Fitting a nanobody to a bacterial HigA family antidote protein

How does a small binder hold a surface that is greasy in one place and crowded with charge in the next? That is the problem posed by this target, an addiction module antidote protein of the HigA family from bacteria. Oily side chains need dry, well-shaped cover, while acidic ones repel any acid brought near them and welcome a base or a hydrogen bond.

Target, HigA family antidote protein: MSKSSTTTNGPVNRLPPVHPGEVLREELKERGLTASALSRALDVPVTRVTDVLNGRRGVTADTALRLARFFGGSPQFWLNLQQSHDLKVAEAKAGDVIRKRVRPAA
Starting design, a nanobody: QVQLVESGGGLVQAGGSLRLSCVVSGSIDRHVLMGWYRQAPGKQRELVAAIYGESLTIYVDSVKGRFTISKDNAKKTVYLQMNSLKPEDTADYFCNLRDPNYPIKEVWGQGTQVTVSS

Predicted complex (target, then binder):
Amino acid sequence: MSKSSTTTNGPVNRLPPVHPGEVLREELKERGLTASALSRALDVPVTRVTDVLNGRRGVTADTALRLARFFGGSPQFWLNLQQSHDLKVAEAKAGDVIRKRVRPAA
Amino acid sequence: QVQLVESGGGLVQAGGSLRLSCVVSGSIDRHVLMGWYRQAPGKQRELVAAIYGESLTIYVDSVKGRFTISKDNAKKTVYLQMNSLKPEDTADYFCNLRDPNYPIKEVWGQGTQVTVSS
């Protein structure tokens, strides 16, 4: 008789509460790249890069594709960081209200 | 195939210190997102600290100033130095890794128990 107990209790916050711009800043620091150099490499305006680095702008799919092409890896890495950040912000702002006003189905 | 093995847990008095280690085996990229999570009985698993690259560290507020995450790339090991331990820090501690060069998926260790007596 197999037990039905589970070890599938996943973590509540699987990704750290970090803006993708902080990760990008670390990548630039370790490579000795400026925001201006990165903007030329990505073929985007420098303000697009600096806004991401300073947390004023999120990473869009277009930016994620360019970052993955330049740094390697998957665009999903950047998009998952962005998504996790957005979810944590939304939870902090409206989580209690949502739990109170939205009932689970069935 | 990446595997994570935690060690360093144990029983310690309140106010004491422990250092957890997470040894990474297998092939990983230079820059992965690694972290420590904990799960107390009856509670959900929660982030404690994370590290990316050489210097980007993240901590939850309840451990700031008491815990320090660090890594040793030569030993492929991530550490969690836990100081000024409190009974509420009692939990199973798990190491976590994401490798962006393969389809994004989490890798977990088996956990190491930390018990802080009052």

Residues are numbered sequentially along each chain as shown, not by an antibody scheme. On the target, a helical stretch carries Glu22, Glu26, Glu27 and Glu30, with Val23 and Lys29 among them. Phe77 offers an aromatic surface nearby, and a loop presents Arg14, Leu15 and Pro16. The starting nanobody meets the helix mainly through CDR2, with CDR1 and CDR3 alongside.

Each step tests one or more substitutions on the parent, the best design so far, and they are carried forward only if predicted binding improves. Every structure here, and every rise, fall or standstill in binding, is a computed estimate, not a measurement.

1. I need a binder at least as good as the parent. Does the variant with Y52W and E106L clear that bar? Tyr52, in CDR2, lies against the target's Val23, Glu26, Glu27 and Phe77 and hydrogen-bonds to Glu27. Glu106, in CDR3, forms a salt bridge with the target's Arg14.
Result: No, it is predicted to fall far short, and the parent stays. The model gives no contacts reliable enough to read for either new side chain. Leucine cannot carry the charge that pairs with Arg14, which may contribute, but the two shares cannot be separated.

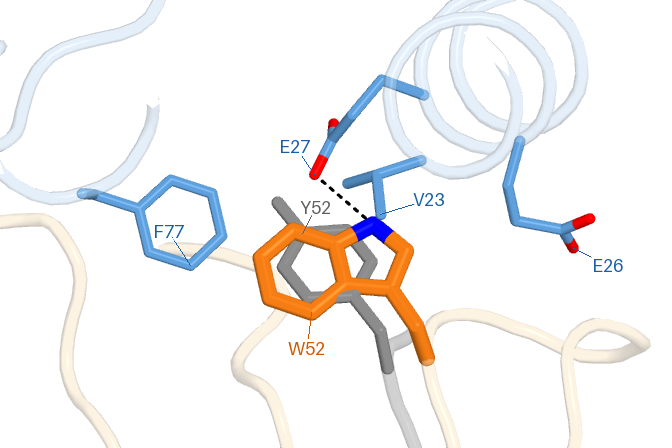
Close-up of Y52W, with the old side chain gray, the new one orange and the target's Val23, Glu26, Glu27 and Phe77 blue. The close-ups each come from a single predicted structure, whose polar contacts are dashed; only those that persist from model to model count as bonds in the text.

2. True or false: L33Q with I104L would cost the binder some of its binding to the target. Leu33, in CDR1, rests on the target's Pro16, while Ile104, in CDR3, only grazes Asn80.
Result: True, and the predicted loss is large, so the parent is unchanged. The new contacts cannot be read with confidence. Polar glutamine probably suits a proline surface less well than leucine does, though I104L may share the blame.

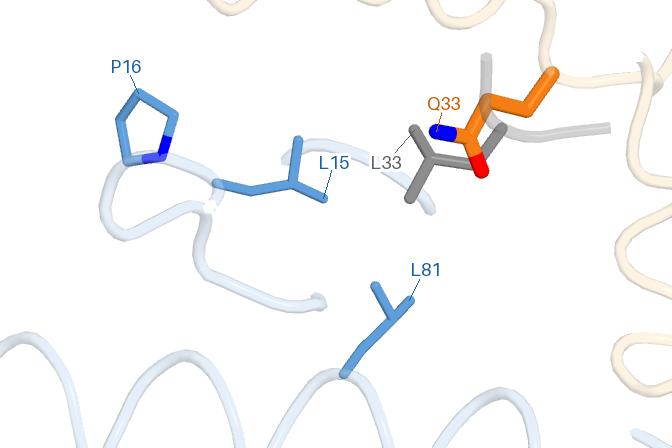
Close-up of L33Q near the target's Leu15, Pro16 and Leu81.

3. Kindly let me know what you would expect R30K and Y52L together to do to the strength of binding, if anything. Arg30, in CDR1, has no steady contact with the target in this parent. Tyr52 has the contacts described in step 1, including its hydrogen bond to Glu27.
Result: Probably weaken it, and by a wide margin in the prediction; the parent stays. No dependable arrangement emerges for the new residues. Leucine has neither the aromatic ring nor the hydroxyl of tyrosine, a plausible part of the loss.

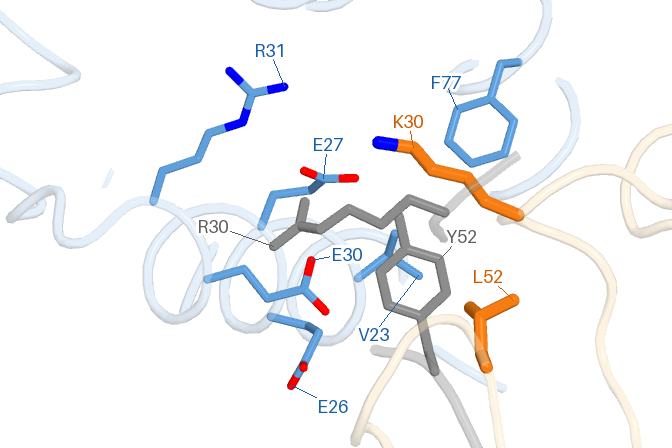
Close-up of Y52L and R30K with the target's Val23, Glu26, Glu27, Glu30, Arg31 and Phe77.

4. Would a variant with L56I and I58L outcompete the parent for the target? Both residues sit in CDR2. Leu56 touches the target's Glu22, Val23 and Glu26, and Ile58 covers Pro16, Pro17 and Val18.
Result: No, it would plausibly lose, and the predicted gap is large. The parent is kept. The modelled contacts are too uncertain to interpret, and since all these side chains are oily and alike in size, simple chemistry does not explain so big a drop.

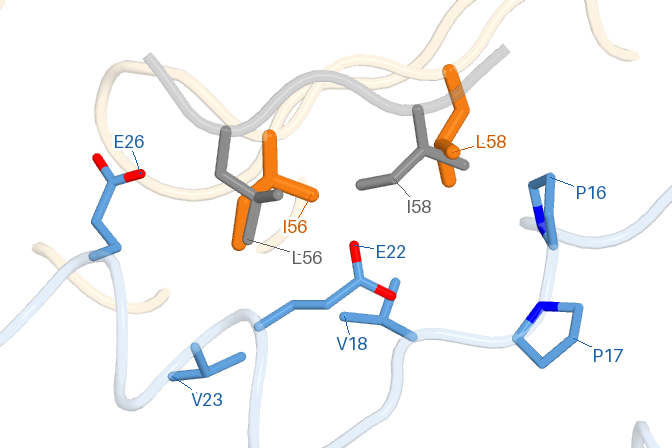
Close-up of L56I and I58L with the target's Pro16, Pro17, Val18, Glu22, Val23 and Glu26.

5. Would you be able to tell me whether S55V, N96D and I104D together damage the interface? Ser55, in CDR2, hydrogen-bonds to the target's Glu26 through its backbone, and its side chain bonds with Glu26 and Lys29. In CDR3, Asn96 has no steady contact and Ile104 grazes Asn80.
Result: Yes, binding likely suffers badly, and the parent remains. The new contacts are unclear. Valine cannot make the side-chain hydrogen bonds of serine, which may matter here, but three substitutions arrive at once.

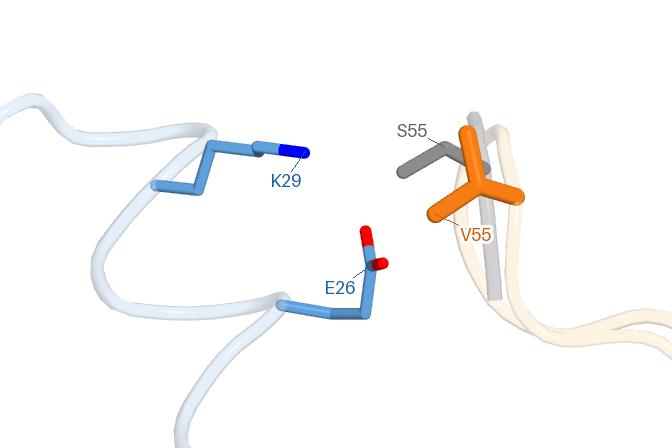
Close-up of S55V with the target's Glu26 and Lys29.

6. Does a variant with S55G and L56F bind at least as well as the parent? Ser55 has the hydrogen bonds to Glu26 and Lys29 just described, and its neighbour Leu56 lies on Glu22, Val23 and Glu26.
Result: No, the prediction puts it far below, so nothing is carried forward. The model again offers no trustworthy view of the new contacts. Glycine, like valine, has no side chain able to hydrogen-bond, a possible reason, though the effect of phenylalanine is not isolated.

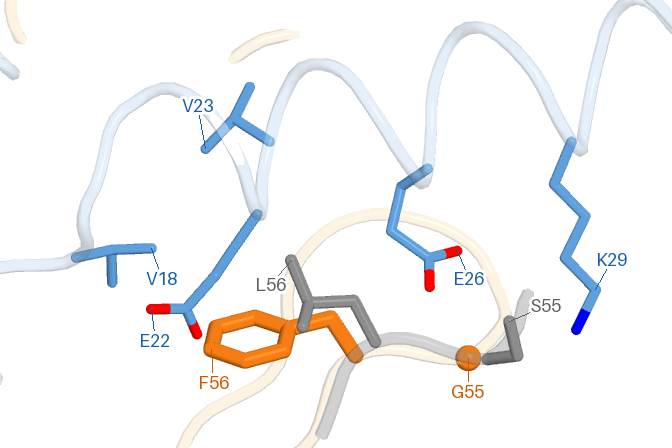
Close-up of L56F and S55G with the target's Val18, Glu22, Val23, Glu26 and Lys29.

7. True or false: L33Q, Y52R and I58V together would cost the binder some of its binding. Leu33 rests on Pro16, Tyr52 spans Val23 to Phe77 and bonds with Glu27, and Ile58 covers Pro16, Pro17 and Val18.
Result: True, binding is predicted to be lost, plainly rather than drastically. The parent stays. No clear contacts can be assigned. Arginine could in principle attract the nearby glutamates, but any such benefit appears too small to offset what the trio gives up.

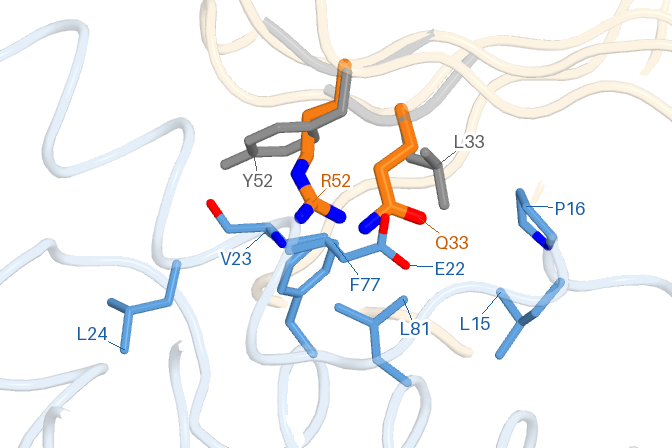
Close-up of Y52R and L33Q, with the variant laid onto the earlier design's pose, near the target's Leu15, Pro16, Glu22, Val23, Leu24, Phe77 and Leu81.

8. What would you expect H31F and P100F to do to the strength of binding, if anything? His31, in CDR1, lies against the target's Glu30 and hydrogen-bonds to it. Pro100, in CDR3, touches Phe77 and shares a backbone-to-backbone hydrogen bond with Ser74.
Result: Probably strengthen it, so this variant becomes the parent. The modelled pose shifts. Phe31 now covers Phe71, Gly72, Gly73 and Phe77, while Phe100 reaches Leu15, Phe77 and Asn80 and keeps its backbone bond to Ser74. Binder Glu54 also no longer crowds Glu30. Aromatic side chains suit this oily surface, a likely reason for the pair's gain.

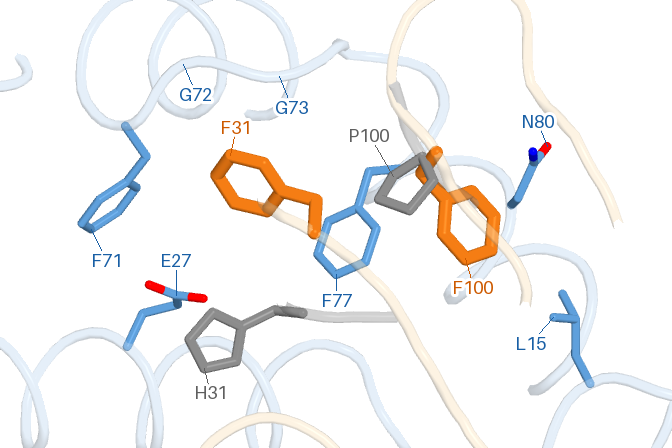
Close-up of P100F and H31F with the target's Leu15, Glu27, Phe71, Gly72, Gly73, Phe77 and Asn80.

9. Would a variant with R30Y and Y52R outcompete the parent? In the shifted pose, Arg30 forms a salt bridge with the target's Glu27, though it also sits near the like-charged Arg31. Tyr52 still touches Val23, Glu26, Glu27 and Phe77 and bonds with Glu27.
Result: No, it would plausibly lose by a wide margin, and the parent holds. The new contacts are not resolved. Tyrosine at 30 lacks the positive charge that pairs with Glu27, which may explain part of the fall.

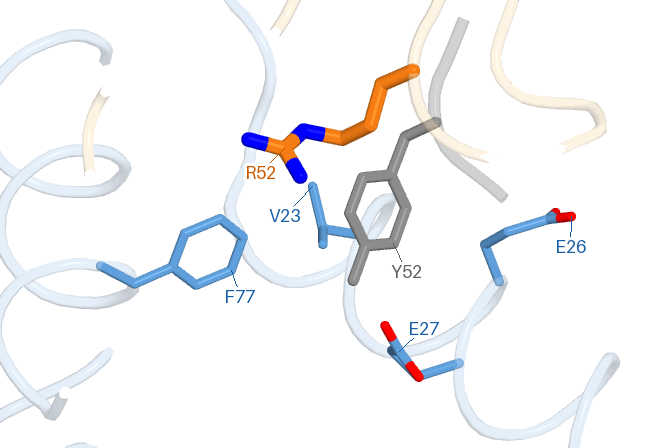
Close-up of Y52R with the target's Val23, Glu26, Glu27 and Phe77.

10. Do L33G and R98V together damage the interface between this binder and the target? Leu33 touches Pro16, and Arg98, in CDR3, lies on Leu15.
Result: No, they likely benefit binding, and both enter the new parent. Gly33 has no steady contact and Val98 only brushes Asn13, but the pose shifts around them. Phe31 trades Gly72 and Gly73 for Trp78. Tyr37 moves onto Pro11, giving up its hydrogen bond to the backbone of Arg14, and Arg45 gains a backbone-to-backbone bond with Val12. The gain may therefore come from this resettling more than from the new side chains themselves.

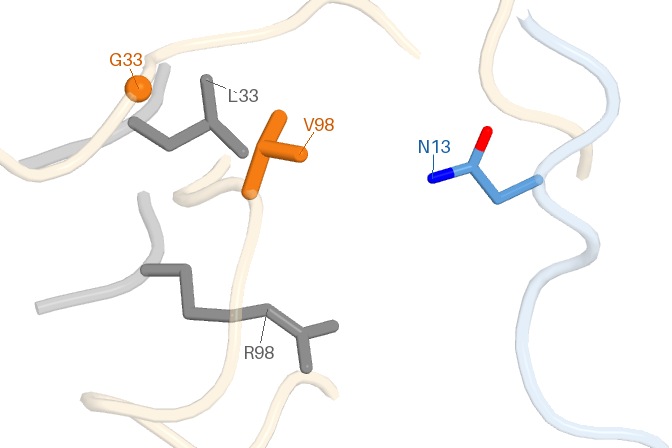
Close-up of R98V and L33G, with the old binder laid onto the new pose, near the target's Asn13.

11. I need a binder no weaker than the parent. Does the variant with L56F and D99H qualify? Leu56 lies on Glu22, Val23 and Glu26, and Asp99, in CDR3, grazes Phe77 and Leu81.
Result: Yes, it is predicted to match the parent, but without improving on it, so the parent is retained. Phe56 covers Val18, Glu22 and Glu26 and adds a backbone hydrogen bond to Glu26, while His99 makes no steady contact. One oily side chain replacing another may be why position 56 copes, which also means L56F need not be the culprit in step 6.

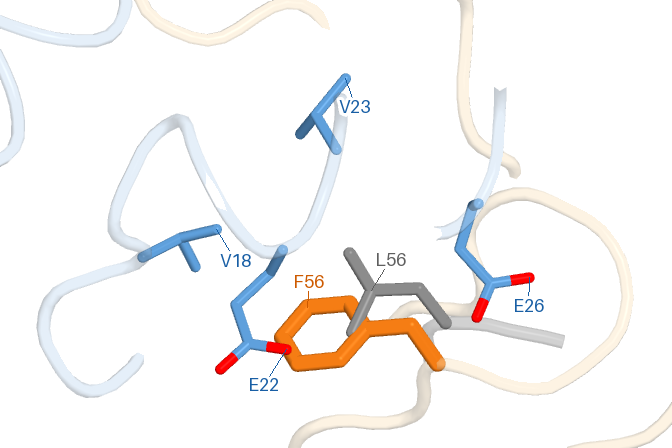
Close-up of L56F with the target's Val18, Glu22, Val23 and Glu26.

12. True or false: F31K, Y52I and E54N together would cost the binder some of its binding. In this parent Phe31 covers Glu27, Phe71, Phe77 and Trp78, Tyr52 lies on Val23 and Leu81, and Glu54, in CDR2, grazes Glu26.
Result: True, with a large predicted loss; the parent stays. The pose is different. Lys31 forms a salt bridge with Glu27 and still touches Phe77, Ile52 moves to Val18, and Asn54 brushes Glu30. The new charge pair seems not to repay the aromatic cover given up, though the three effects are mixed.

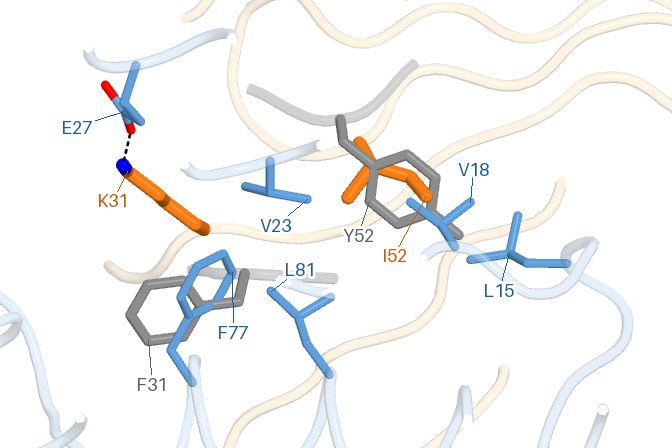
Close-up of F31K and Y52I, with the old binder laid onto the new pose, near the target's Leu15, Val18, Val23, Glu27, Phe77 and Leu81.

13. What would D29S, Y102L and P103V do to the strength of binding, if anything? Asp29 is in CDR1 and the other two are in CDR3. None has a steady contact with the target.
Result: Probably strengthen it, and all three join the parent. The new residues make no steady contact either. Changes appear elsewhere: the Arg30 side chain hydrogen-bonds to the backbone of Phe71, Phe31 exchanges Trp78 for Gly72, and Tyr52 touches Glu26. The contacts do not show how the substitutions bring this about.

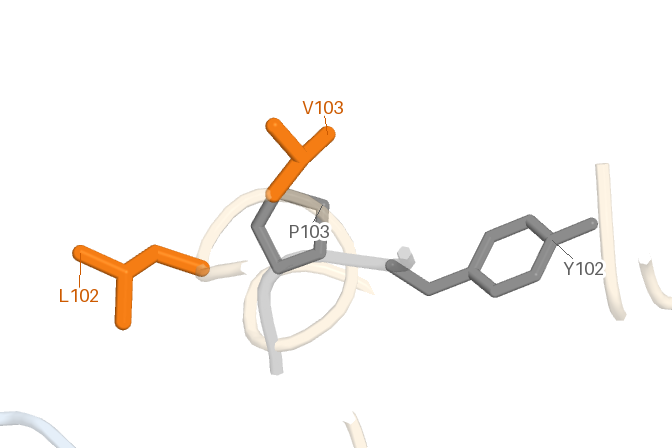
Close-up of Y102L and P103V, with the old binder laid onto the new pose and no target residue close enough to be drawn.

14. Would a variant with R30Y and E54D win against the parent in a contest for the target? Arg30 now pairs with Glu27, sits near Arg31 and bonds to the backbone of Phe71. Glu54 makes a backbone hydrogen bond to Glu26.
Result: No, it would plausibly lose, by a plain margin, and the parent stays. Tyr30 rests on Gly72 and Gly73. Asp54 makes backbone bonds to Glu26 and Glu30, but its charge lies close to Glu30. Phe31 loses Gly72, and Tyr52 loses its bond to Glu27. Giving up the positive charge at 30 is a likely factor, not an isolated one.

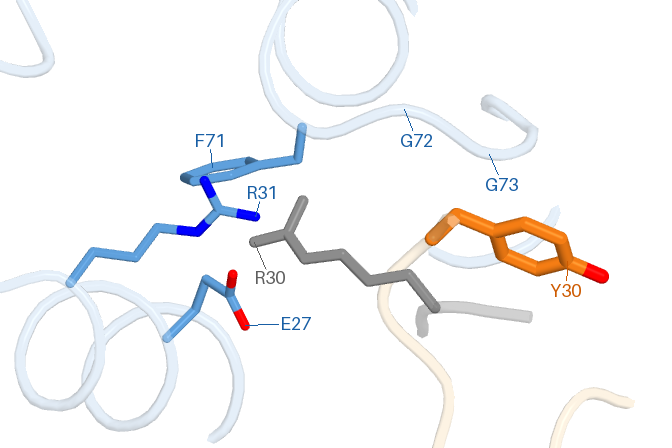
Close-up of R30Y with the target's Glu27, Arg31, Phe71, Gly72 and Gly73.

15. Can you tell me whether R30T, G53L and I58M together harm the interface? Arg30 has the contacts just given. In CDR2, Gly53 grazes Glu26 and Glu30, and Ile58 covers Leu15, Pro16 and Val18.
Result: Yes, binding likely suffers heavily, and the parent is unchanged. Thr30 finds no steady contact, Leu53 reaches Val23, and Met58 keeps all three contacts of isoleucine. The pose shifts, and Tyr52 loses both Glu26 and its bond to Glu27. Uncharged threonine cannot replace the salt bridge of arginine, one probable contributor.

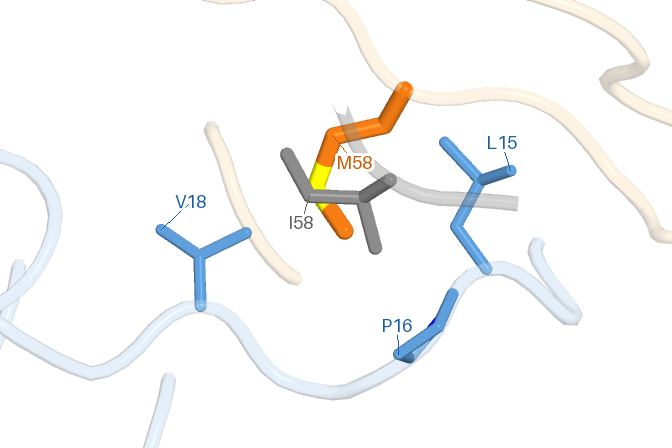
Close-up of I58M with the target's Leu15, Pro16 and Val18.

16. Is a variant with F31L, Y52S and Y59T at least the equal of the parent? Phe31 covers Glu27, Phe71, Gly72, Gly73 and Phe77. Tyr52 lies on Val23, Glu26 and Phe77 and bonds with Glu27, and Tyr59, in CDR2, grazes Leu15 and Pro16.
Result: No, it is predicted to fall far short, so the parent stands. Leu31 reaches only Phe77 and Trp78, Ser52 merely brushes Val23 and Glu26, and Thr59 grazes the same pair as before. Arg30 also loses its bond to the backbone of Phe71. Smaller, non-aromatic side chains at 31 and 52 probably leave too much of the surface uncovered.

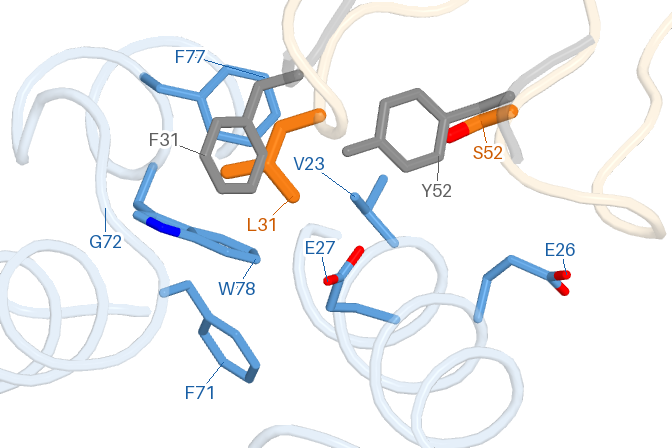
Close-up of F31L and Y52S with the target's Val23, Glu26, Glu27, Phe71, Gly72, Phe77 and Trp78.

17. True or false: G33L with E54G would cost the binder some of its binding. Gly33 has no steady contact, and the substitution restores the leucine of the starting design. Glu54 makes a backbone hydrogen bond to Glu26.
Result: False; binding is predicted to improve, and both substitutions enter the parent. Leu33 only grazes Phe77 and Leu81. Gly54 makes backbone bonds to both Glu26 and Glu30. Arg30 adds a salt bridge with Glu30 while losing its bond to the backbone of Phe71, and Asn101 bonds with Gln83. Removing a negative charge beside acidic residues is a reasonable explanation, though G33L is not ruled out.

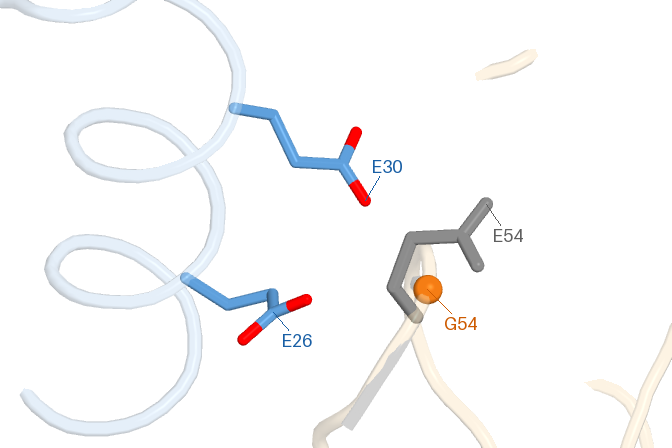
Close-up of E54G with the target's Glu26 and Glu30.

18. What would you expect from Y52L, G53Q and G54V together? Tyr52 touches Val23, Glu26 and Phe77 and bonds with Glu27, Gly53 grazes Glu26 and Glu30, and Gly54 holds those same two glutamates through its backbone.
Result: Probably much weaker binding, and the parent stays. The model cannot place the new contacts reliably. Leucine at 52 again lacks the ring and hydroxyl of tyrosine, a likely part of the loss, but the two glycine replacements may matter as well.

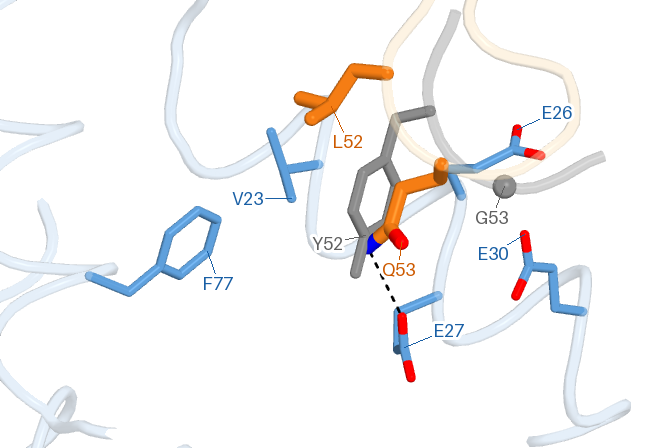
Close-up of Y52L and G53Q with the target's Val23, Glu26, Glu27, Glu30 and Phe77.

19. Would a variant with F31G and G54E displace the parent from the target? Phe31 covers Phe71, Gly72, Gly73 and Phe77, and Gly54 makes its backbone bonds to Glu26 and Glu30.
Result: No, it would plausibly lose, and heavily. The parent is kept. Gly31 only grazes Phe77. Glu54 retains both backbone bonds but brings its charge close to Glu30. The pose shifts, with Leu33 settling on Pro16 and Tyr37 on Arg14, while Tyr37 and Arg45 leave Pro11 and Gln44 leaves Val12. Glycine has no side chain to cover the aromatic patch, a likely reason that G54E may compound.

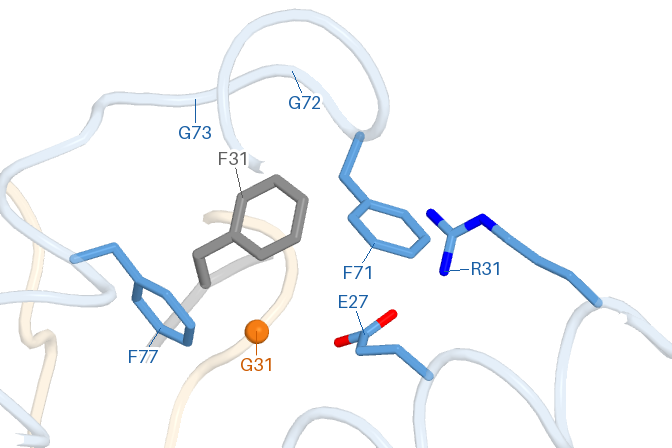
Close-up of F31G with the target's Glu27, Arg31, Phe71, Gly72, Gly73 and Phe77.

Which design leads in the end? It is the parent formed at step 17, predicted to bind far better than the starting nanobody. It differs from the start by D29S, H31F, E54G, R98V, P100F, Y102L and P103V, with Leu33 back in place.

Final design: QVQLVESGGGLVQAGGSLRLSCVVSGSISRFVLMGWYRQAPGKQRELVAAIYGGSLTIYVDSVKGRFTISKDNAKKTVYLQMNSLKPEDTADYFCNLVDFNLVIKEVWGQGTQVTVSS

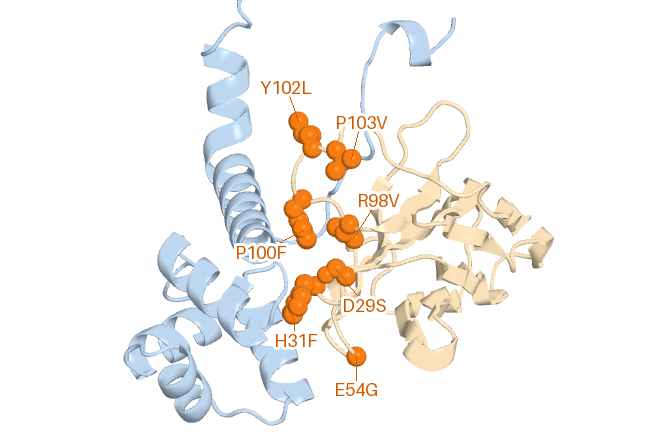
The whole final complex, with the target pale blue, the binder pale orange and the side chains that differ from the start shown as orange spheres.

What does this target want from a binder? The predictions favor an aromatic side chain at 31, where phenylalanine covers Phe71 and Phe77; lysine, leucine and glycine there all appear in losing combinations. They favor tyrosine at 52, which pairs an aromatic surface with a hydrogen bond to Glu27. Every replacement tried there, whether larger, smaller, oily or charged, belongs to a losing variant, though never alone. Arginine at 30 looks valuable once it can reach Glu27 and Glu30, and serine at 55 seems worth keeping for its bonds to Glu26 and Lys29.

At 56 and 58 the surface takes oily side chains. Phenylalanine at 56 is tolerated in one combination, while isoleucine at 58 has no proven substitute. Phenylalanine at 100 arrives with a gain, and in the final model it covers Asn80, Leu81 and Ser84, but its share is not separated from that of Phe31.

What should be avoided? Chiefly, negative charge at 54, beside Glu26 and Glu30: glycine there comes with a gain, and aspartate or a returning glutamate with losses, always in company. Glutamine at 33 also fares poorly in both its trials, whereas leucine and glycine each appear in improved designs. Finally, the gain from D29S, Y102L and P103V is a reminder that residues without target contacts can matter for reasons the contacts do not reveal.